The target was a bacterial transcription antiterminator of the UpxY family, possibly a single domain of it, with the sequence: MFEDLKKQNVSRLMEQGNKIEQKRYWYALYTRPRFEKKVDLQLKELDIQTFLPIRTVTKYWSDRKKKIDEPLFPSYLFVYANSKEQYLTFQTYGSVRLVSFNGTPTRIPDEQIHAVRRVLESGYTPIVNHYFVKGDEVEIVSGPLVGIKGLVIEHRGSNHFSVFISGIRQAVAVNIEAHNIKLIAR

The starting design was a helical minibinder of 63 residues: MFKEFLEFIMKMKDPGLAVITALAYIGEIENREEMYKLIEEMAKKYPDNEALQLLYEIVKEVQ

The site on the target combined strand residues Ala28, Tyr76 and Phe78 with a helical stretch bearing Glu111, Gln112, Ala115, Val116, Arg118 and Val119. Surrounding loops added largely nonpolar side chains, including Leu72, Phe73, Val99, Phe101 and Tyr124. The binder faced this surface mainly with its second and fourth helices.

No binding measurements entered this work; every structure and outcome was computed. Each trial modified the best design so far, called the template, and was compared with it.

## Trial 1: Leu17Glu

When introduced into the starting design, Leu17Glu was predicted to improve binding. In the binder's second helix, Leu17 had rested on target Tyr76 and Val99, whereas glutamate kept only Tyr76. Binder Asp14 lost its hydrogen bond to Tyr76 and Ile20 left target Ala28, while target Phe101 exchanged binder Thr21 for Ala24, Tyr25 and Glu28. Since glutamate found no new partner, the benefit may have come from this resettling of the helix. The variant became the template.

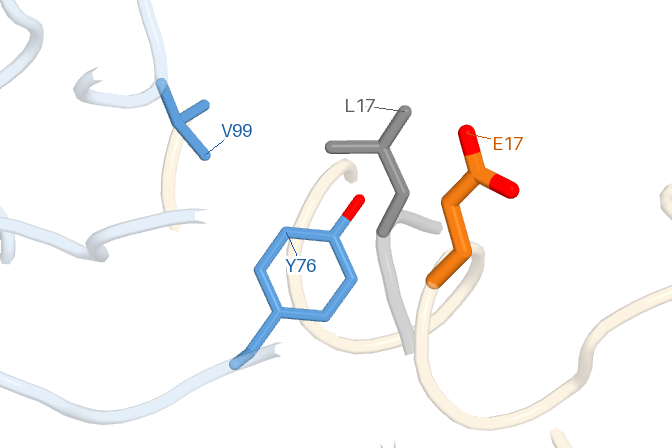
Leu17Glu beside target Tyr76 and Val99, with the old side chain in gray, the new one in orange and target residues in blue. These views use one predicted model apiece and draw its polar contacts as dashes; the text goes by what most predictions agree on, which may be fewer bonds.

## Trial 2: Val19Ile

With Val19Ile, the complex was predicted to form less readily. Both side chains lay against target Phe73 from the second helix, so the extra carbon brought no new partner. Elsewhere, binder Ile20 reached target Val99 and binder Arg32 left target Pro109. The space beside Phe73 may have suited the smaller residue, although the contacts gave no clear explanation. Valine was retained.

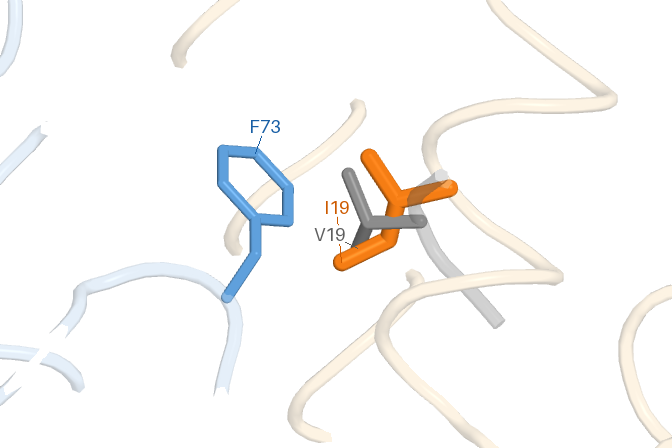
Val19Ile next to target Phe73.

## Trial 3: Glu57Ala

Assessed next, Glu57Ala outperformed the template in the predictions. This fourth-helix position touched target Tyr124 both before and after. Glutamate had made no salt bridge there, so replacing it plausibly removed an unpaired charge from a largely nonpolar patch, while alanine supported the helix. The change was carried forward.

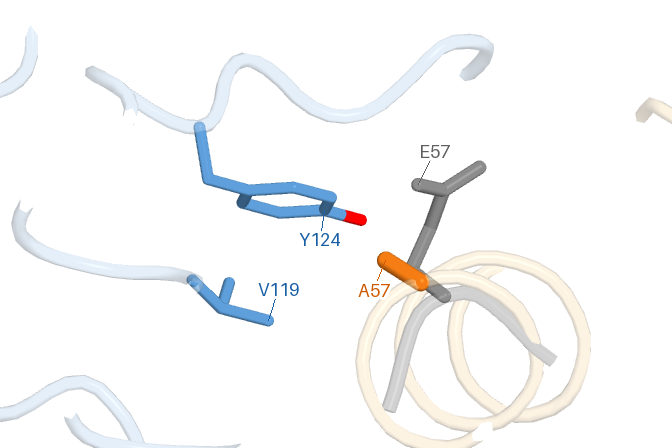
Glu57Ala with target Val119 and Tyr124.

## Trial 4: Glu61Asp

For the Glu61Asp variant, the computed verdict was a greatly impaired binder. Near the end of the fourth helix, Glu61 had lain against target Ala115, Arg118 and Val119, making both a backbone hydrogen bond and a salt bridge to Arg118. Aspartate preserved only the salt bridge. Charge pairing therefore seemed insufficient: aspartate brings its charge close to the backbone and is a poorer helix former, either of which could have unseated this turn. The template was unchanged.

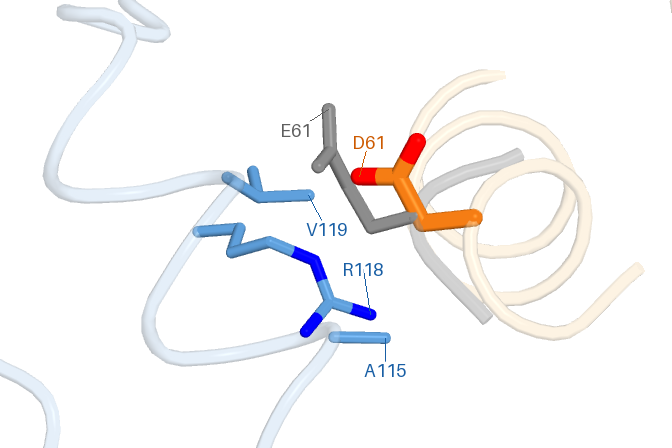
Glu61Asp facing target Ala115, Arg118 and Val119.

## Trial 5: Leu54Gln

The change Leu54Gln brought a large decline in predicted binding. From the fourth helix, leucine had fitted among target Leu72, Phe73 and Tyr124. Glutamine abandoned these partners and touched Pro126 instead. An amide is costly to bury without hydrogen bonds, which probably made it unsuitable for this hydrophobic cluster. Leucine stayed.

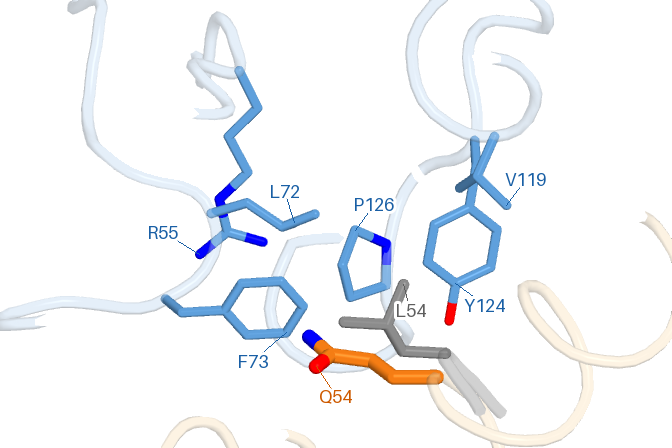
Leu54Gln among target residues including Leu72, Phe73, Tyr124 and Pro126.

## Trial 6: Ile20Met

In silico, Ile20Met lowered affinity sharply. Methionine, projecting from the second helix, met the same target residues as isoleucine: Ala28, Phe73, Tyr76 and Phe78. The identity of the partners thus did not explain the loss. A compact, branched side chain may have filled this aromatic pocket more snugly than a long, flexible one, which must also give up more freedom on binding. Isoleucine was kept.

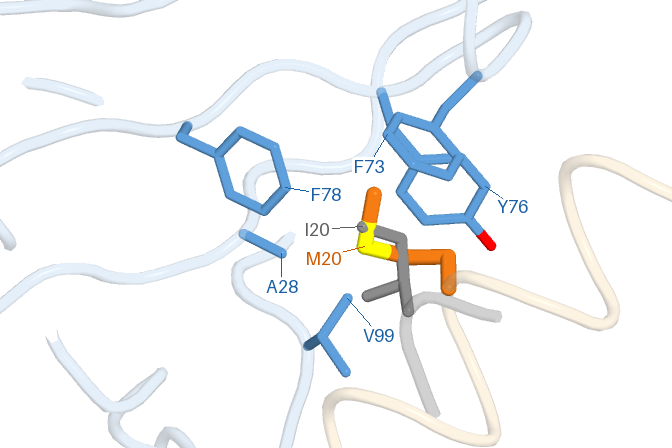
Ile20Met amid target Ala28, Phe73, Tyr76, Phe78 and Val99.

## Trial 7: Gly16Ala, Glu28Gln and Glu61Ala

Introduced together, Gly16Ala, Glu28Gln and Glu61Ala improved predicted binding. In the second helix, Gly16 had only grazed target Phe73, whereas alanine's methyl group met both Phe73 and Tyr76. Gln28 kept glutamate's contacts with target Phe101 and Thr106 without the charge. In the fourth helix, Ala61 gave up the salt bridge and packing with Arg118, as well as the contact with Val119. It retained Ala115 and the backbone hydrogen bond to Arg118, and neighbouring binder Val62 also settled against Ala115.

No single change could be credited. Read alongside Glu61Asp, however, the result suggested that close seating of this helical turn mattered more than the salt bridge. All three changes entered the template.

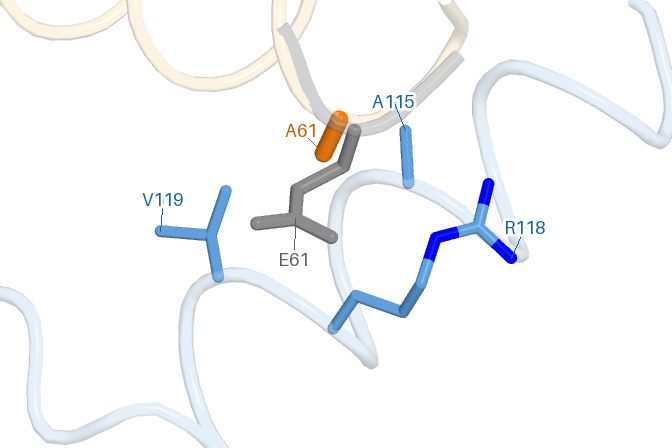
Glu61Ala with target Ala115, Arg118 and Val119.

## Trial 8: Ala57Met

After Ala57Met, the complex was expected to form about as readily as before. Methionine kept alanine's contact with target Tyr124 and extended to Val119. Because a long side chain was tolerated, the earlier gain at this position probably reflected removal of glutamate's charge more than its bulk. Alanine remained.

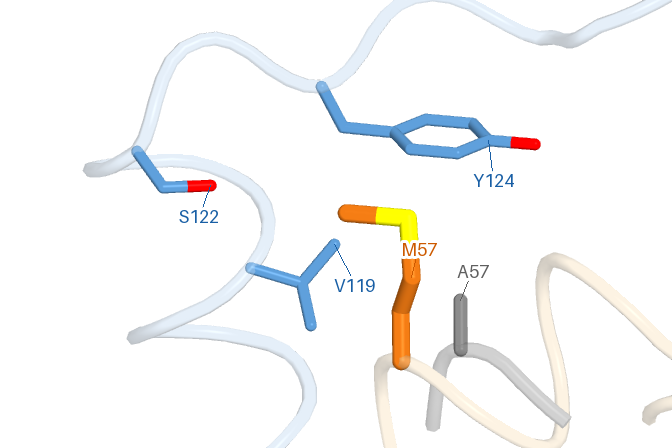
Ala57Met near target Val119, Ser122 and Tyr124.

## Trial 9: Thr21Leu

On assessment, Thr21Leu underperformed the template in predicted binding. Thr21, in the second helix, lay against target Phe101 in this template, but leucine met Val99 instead. Binder Ala24, Tyr25 and Gln28 also lost Phe101. Binder Asp14 regained packing and a hydrogen bond with target Tyr76, and binder Glu17 formed a salt bridge with target Arg97, yet these did not compensate. The bulkier residue may have disturbed how the helix lay along the Phe101 loop. Threonine was retained.

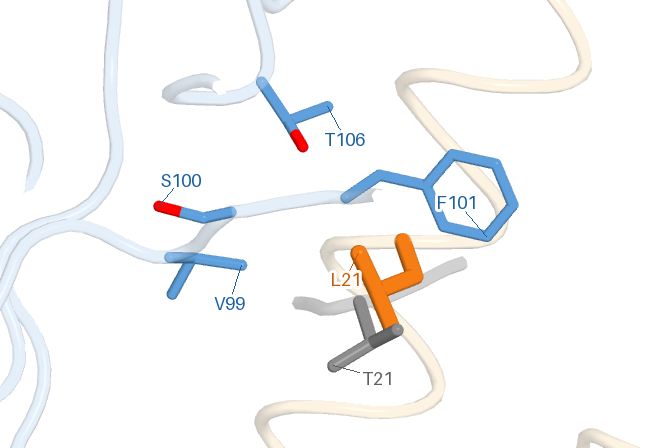
Thr21Leu beside target Val99, Ser100, Phe101 and Thr106.

## Trial 10: Asp48Leu

The Asp48Leu variant was predicted to be an equivalent binder. In the loop before the fourth helix, Asp48 made only marginal contact with target Ser158, while leucine reached Tyr131 and Phe132. Although leucine suits aromatic partners, this peripheral contact apparently added little, and the change was not adopted.

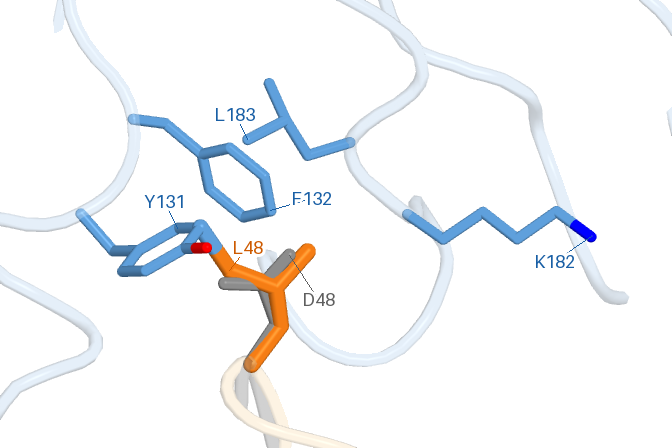
Asp48Leu near target Tyr131, Phe132, Lys182 and Leu183, with the old binder laid onto the new pose.

## Trial 11: Glu50Pro

The change Glu50Pro left computed binding essentially unaltered. Glutamate had no persistent target partner, whereas proline touched Val128. Binder Leu54 meanwhile traded target Tyr124 for Pro126. Proline is often tolerated at the start of a helix, as it was here, and the gained and lost contacts may have balanced. The template stood.

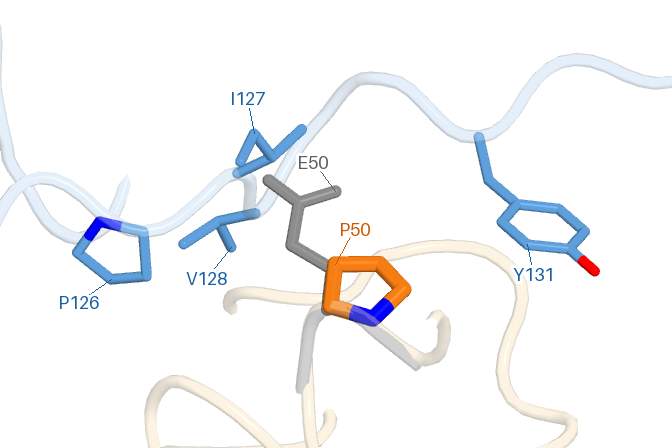
Glu50Pro with target Pro126, Ile127, Val128 and Tyr131.

## Trial 12: Ala24Ile

In silico, Ala24Ile made little difference to affinity. Alanine had touched target Phe101 and Thr106 from the second helix. Isoleucine kept Thr106 and reached Val99 and Ile108, but Phe101 parted from this position and from binder Tyr25 and Gln28. New aliphatic packing seemingly offset the loss, so leaving Phe101 was not invariably harmful. Alanine was kept.

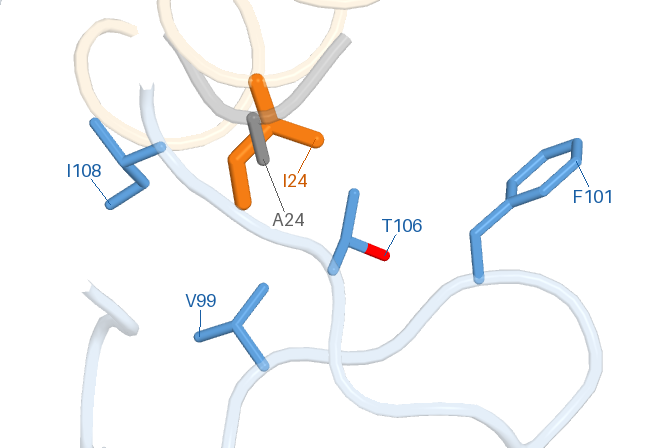
Ala24Ile among target Val99, Phe101, Thr106 and Ile108.

## Trial 13: Asp48Pro

When placed in the template, Asp48Pro had no clear effect on predicted binding. Where aspartate had brushed target Ser158, proline lay against Tyr131, Phe132 and Ala178. Acidic, aliphatic and cyclic residues had thus performed alike, suggesting that this loop position contributed little. Aspartate stayed.

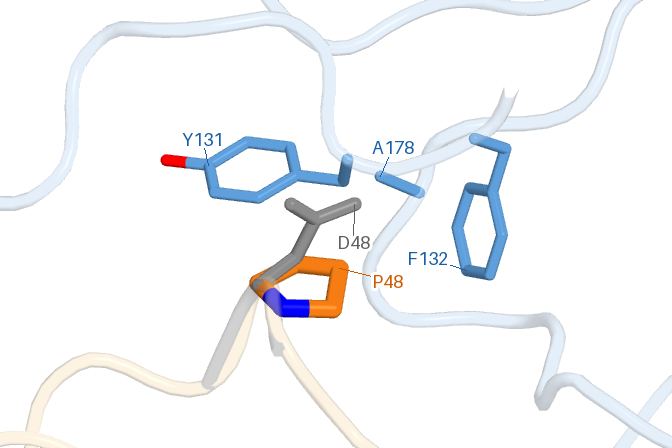
Asp48Pro near target Tyr131, Phe132 and Ala178, with the old binder superimposed on the new pose.

## Trial 14: Pro47Ala

With Pro47Ala, the modelled complex formed about as readily as that of the template. In the same binder loop, proline had skimmed target Ile127, and alanine came only loosely against Val128. Neither engaged the surface firmly, and proline's rigidity appeared dispensable. The change was not carried forward.

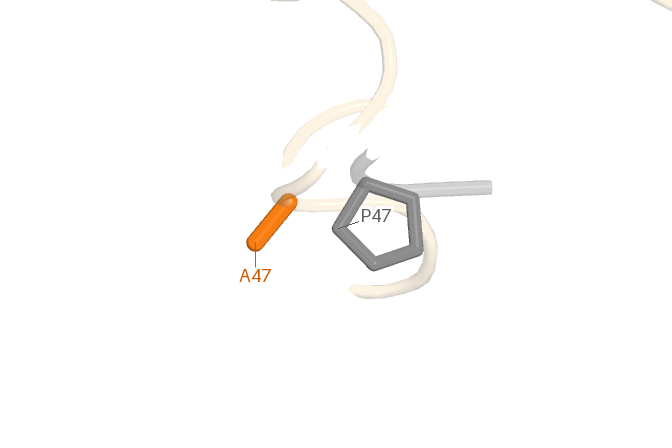
Pro47Ala, with no target residue close enough to be drawn.

## Trial 15: Ile26Val, Arg32Lys and Val62Ala

Assessed as a group, Ile26Val, Arg32Lys and Val62Ala fell below the template in the predictions. Position 26, in the second helix, remained marginal to target Gln112. In the third helix, Lys32 preserved arginine's salt bridge with target Glu111 but lost its packing on Pro109. In the fourth, Val62 had rested on Glu111 and Ala115, whereas alanine only brushed Gln112, Ala115 and Arg118.

The binder also shifted on the target. Its Ile20 left Val99 and its Ala24 left Phe101 and Thr106, while Asp14 re-engaged Tyr76 and Gln28 formed a hydrogen bond to the backbone of target Arg107. Trimming several side chains may have loosened the fit, but their separate effects were unresolved. None was adopted.

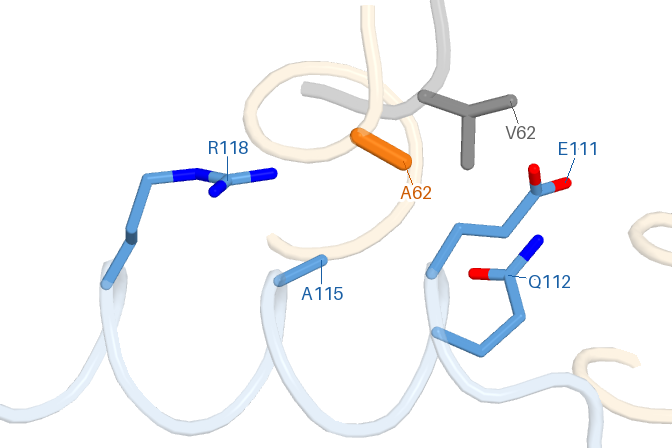
Val62Ala with target Glu111, Gln112, Ala115 and Arg118.

## Trial 16: Ala16His

For Ala16His, the prediction was an impaired binder. Alanine had sat against target Phe73 and Tyr76; histidine kept Phe73 but exchanged Tyr76 for Pro74. Binder Leu54 also lost target Leu72. The larger, polar ring probably fitted poorly here and disturbed the neighbouring hydrophobic cluster. Alanine was retained.

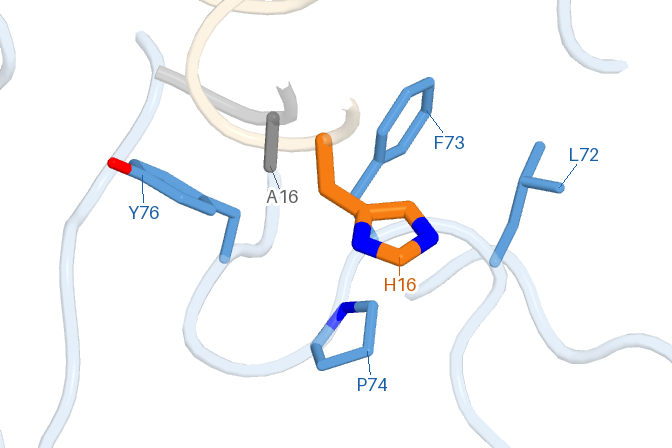
Ala16His beside target Leu72, Phe73, Pro74 and Tyr76.

## Trial 17: Gln53Asn

The change Gln53Asn produced no appreciable difference in expected binding. Glutamine, in the fourth helix, had leaned on target Ile127, while the shorter asparagine only grazed Tyr124. The Ile127 contact therefore seemed to contribute little, and the template was left as it was.

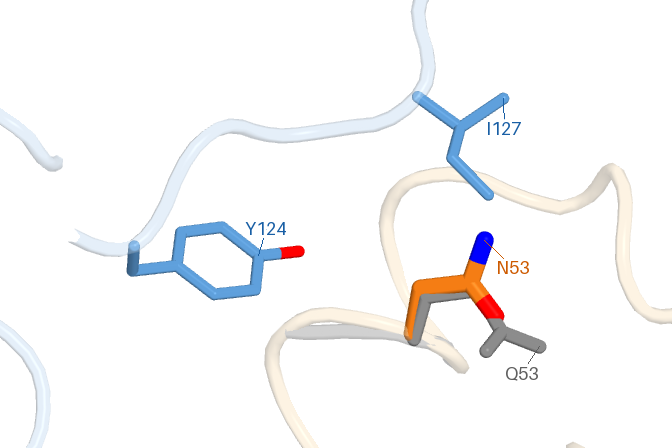
Gln53Asn near target Tyr124 and Ile127, with the old binder laid onto the new pose.

## The resulting design

The best design was the template established in trial 7, carrying Gly16Ala, Leu17Glu, Glu28Gln, Glu57Ala and Glu61Ala. It was predicted to bind far better than the starting design, through a confidently modelled interface.

Its sequence was: MFKEFLEFIMKMKDPAEAVITALAYIGQIENREEMYKLIEEMAKKYPDNEALQLLYAIVKAVQ

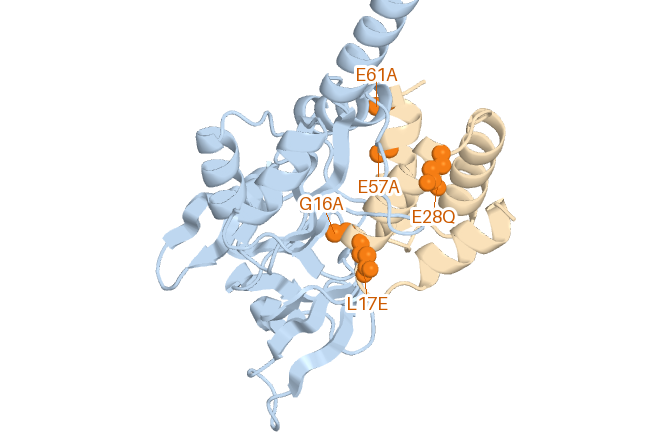
The whole final complex, with the target in pale blue, the binder in pale orange and side chains that differ from the start as orange spheres.

## What the target favored

The predictions favored a closely fitted hydrophobic centre around target Phe73. Binder Ile20 carried the contact with Phe73, Tyr76, Phe78 and Val99, and Leu54 that with Leu72, Phe73 and Tyr124. Methionine at the former and glutamine at the latter were heavily penalized. Nearby, modest side chains were preferred to the larger ones tried: alanine at 16, valine at 19 and threonine at 21. Glutamate was preferred to leucine at 17, beside Tyr76.

Along the fourth helix, the models favored an uncharged residue, alanine or methionine, at 57 against Tyr124. Position 61 appeared to need contact with Ala115 and a backbone hydrogen bond to Arg118, which alanine supplied and aspartate did not. Binder Arg32 and Val62 supported the edge near target Glu111, though neither was tested alone. Extra nonpolar contacts from positions 48 and 50 brought no predicted gain. Overall, the predictions favored preserving the seating of both helices, and avoiding added bulk or polarity around Phe73 and any charge pair kept at the expense of close packing.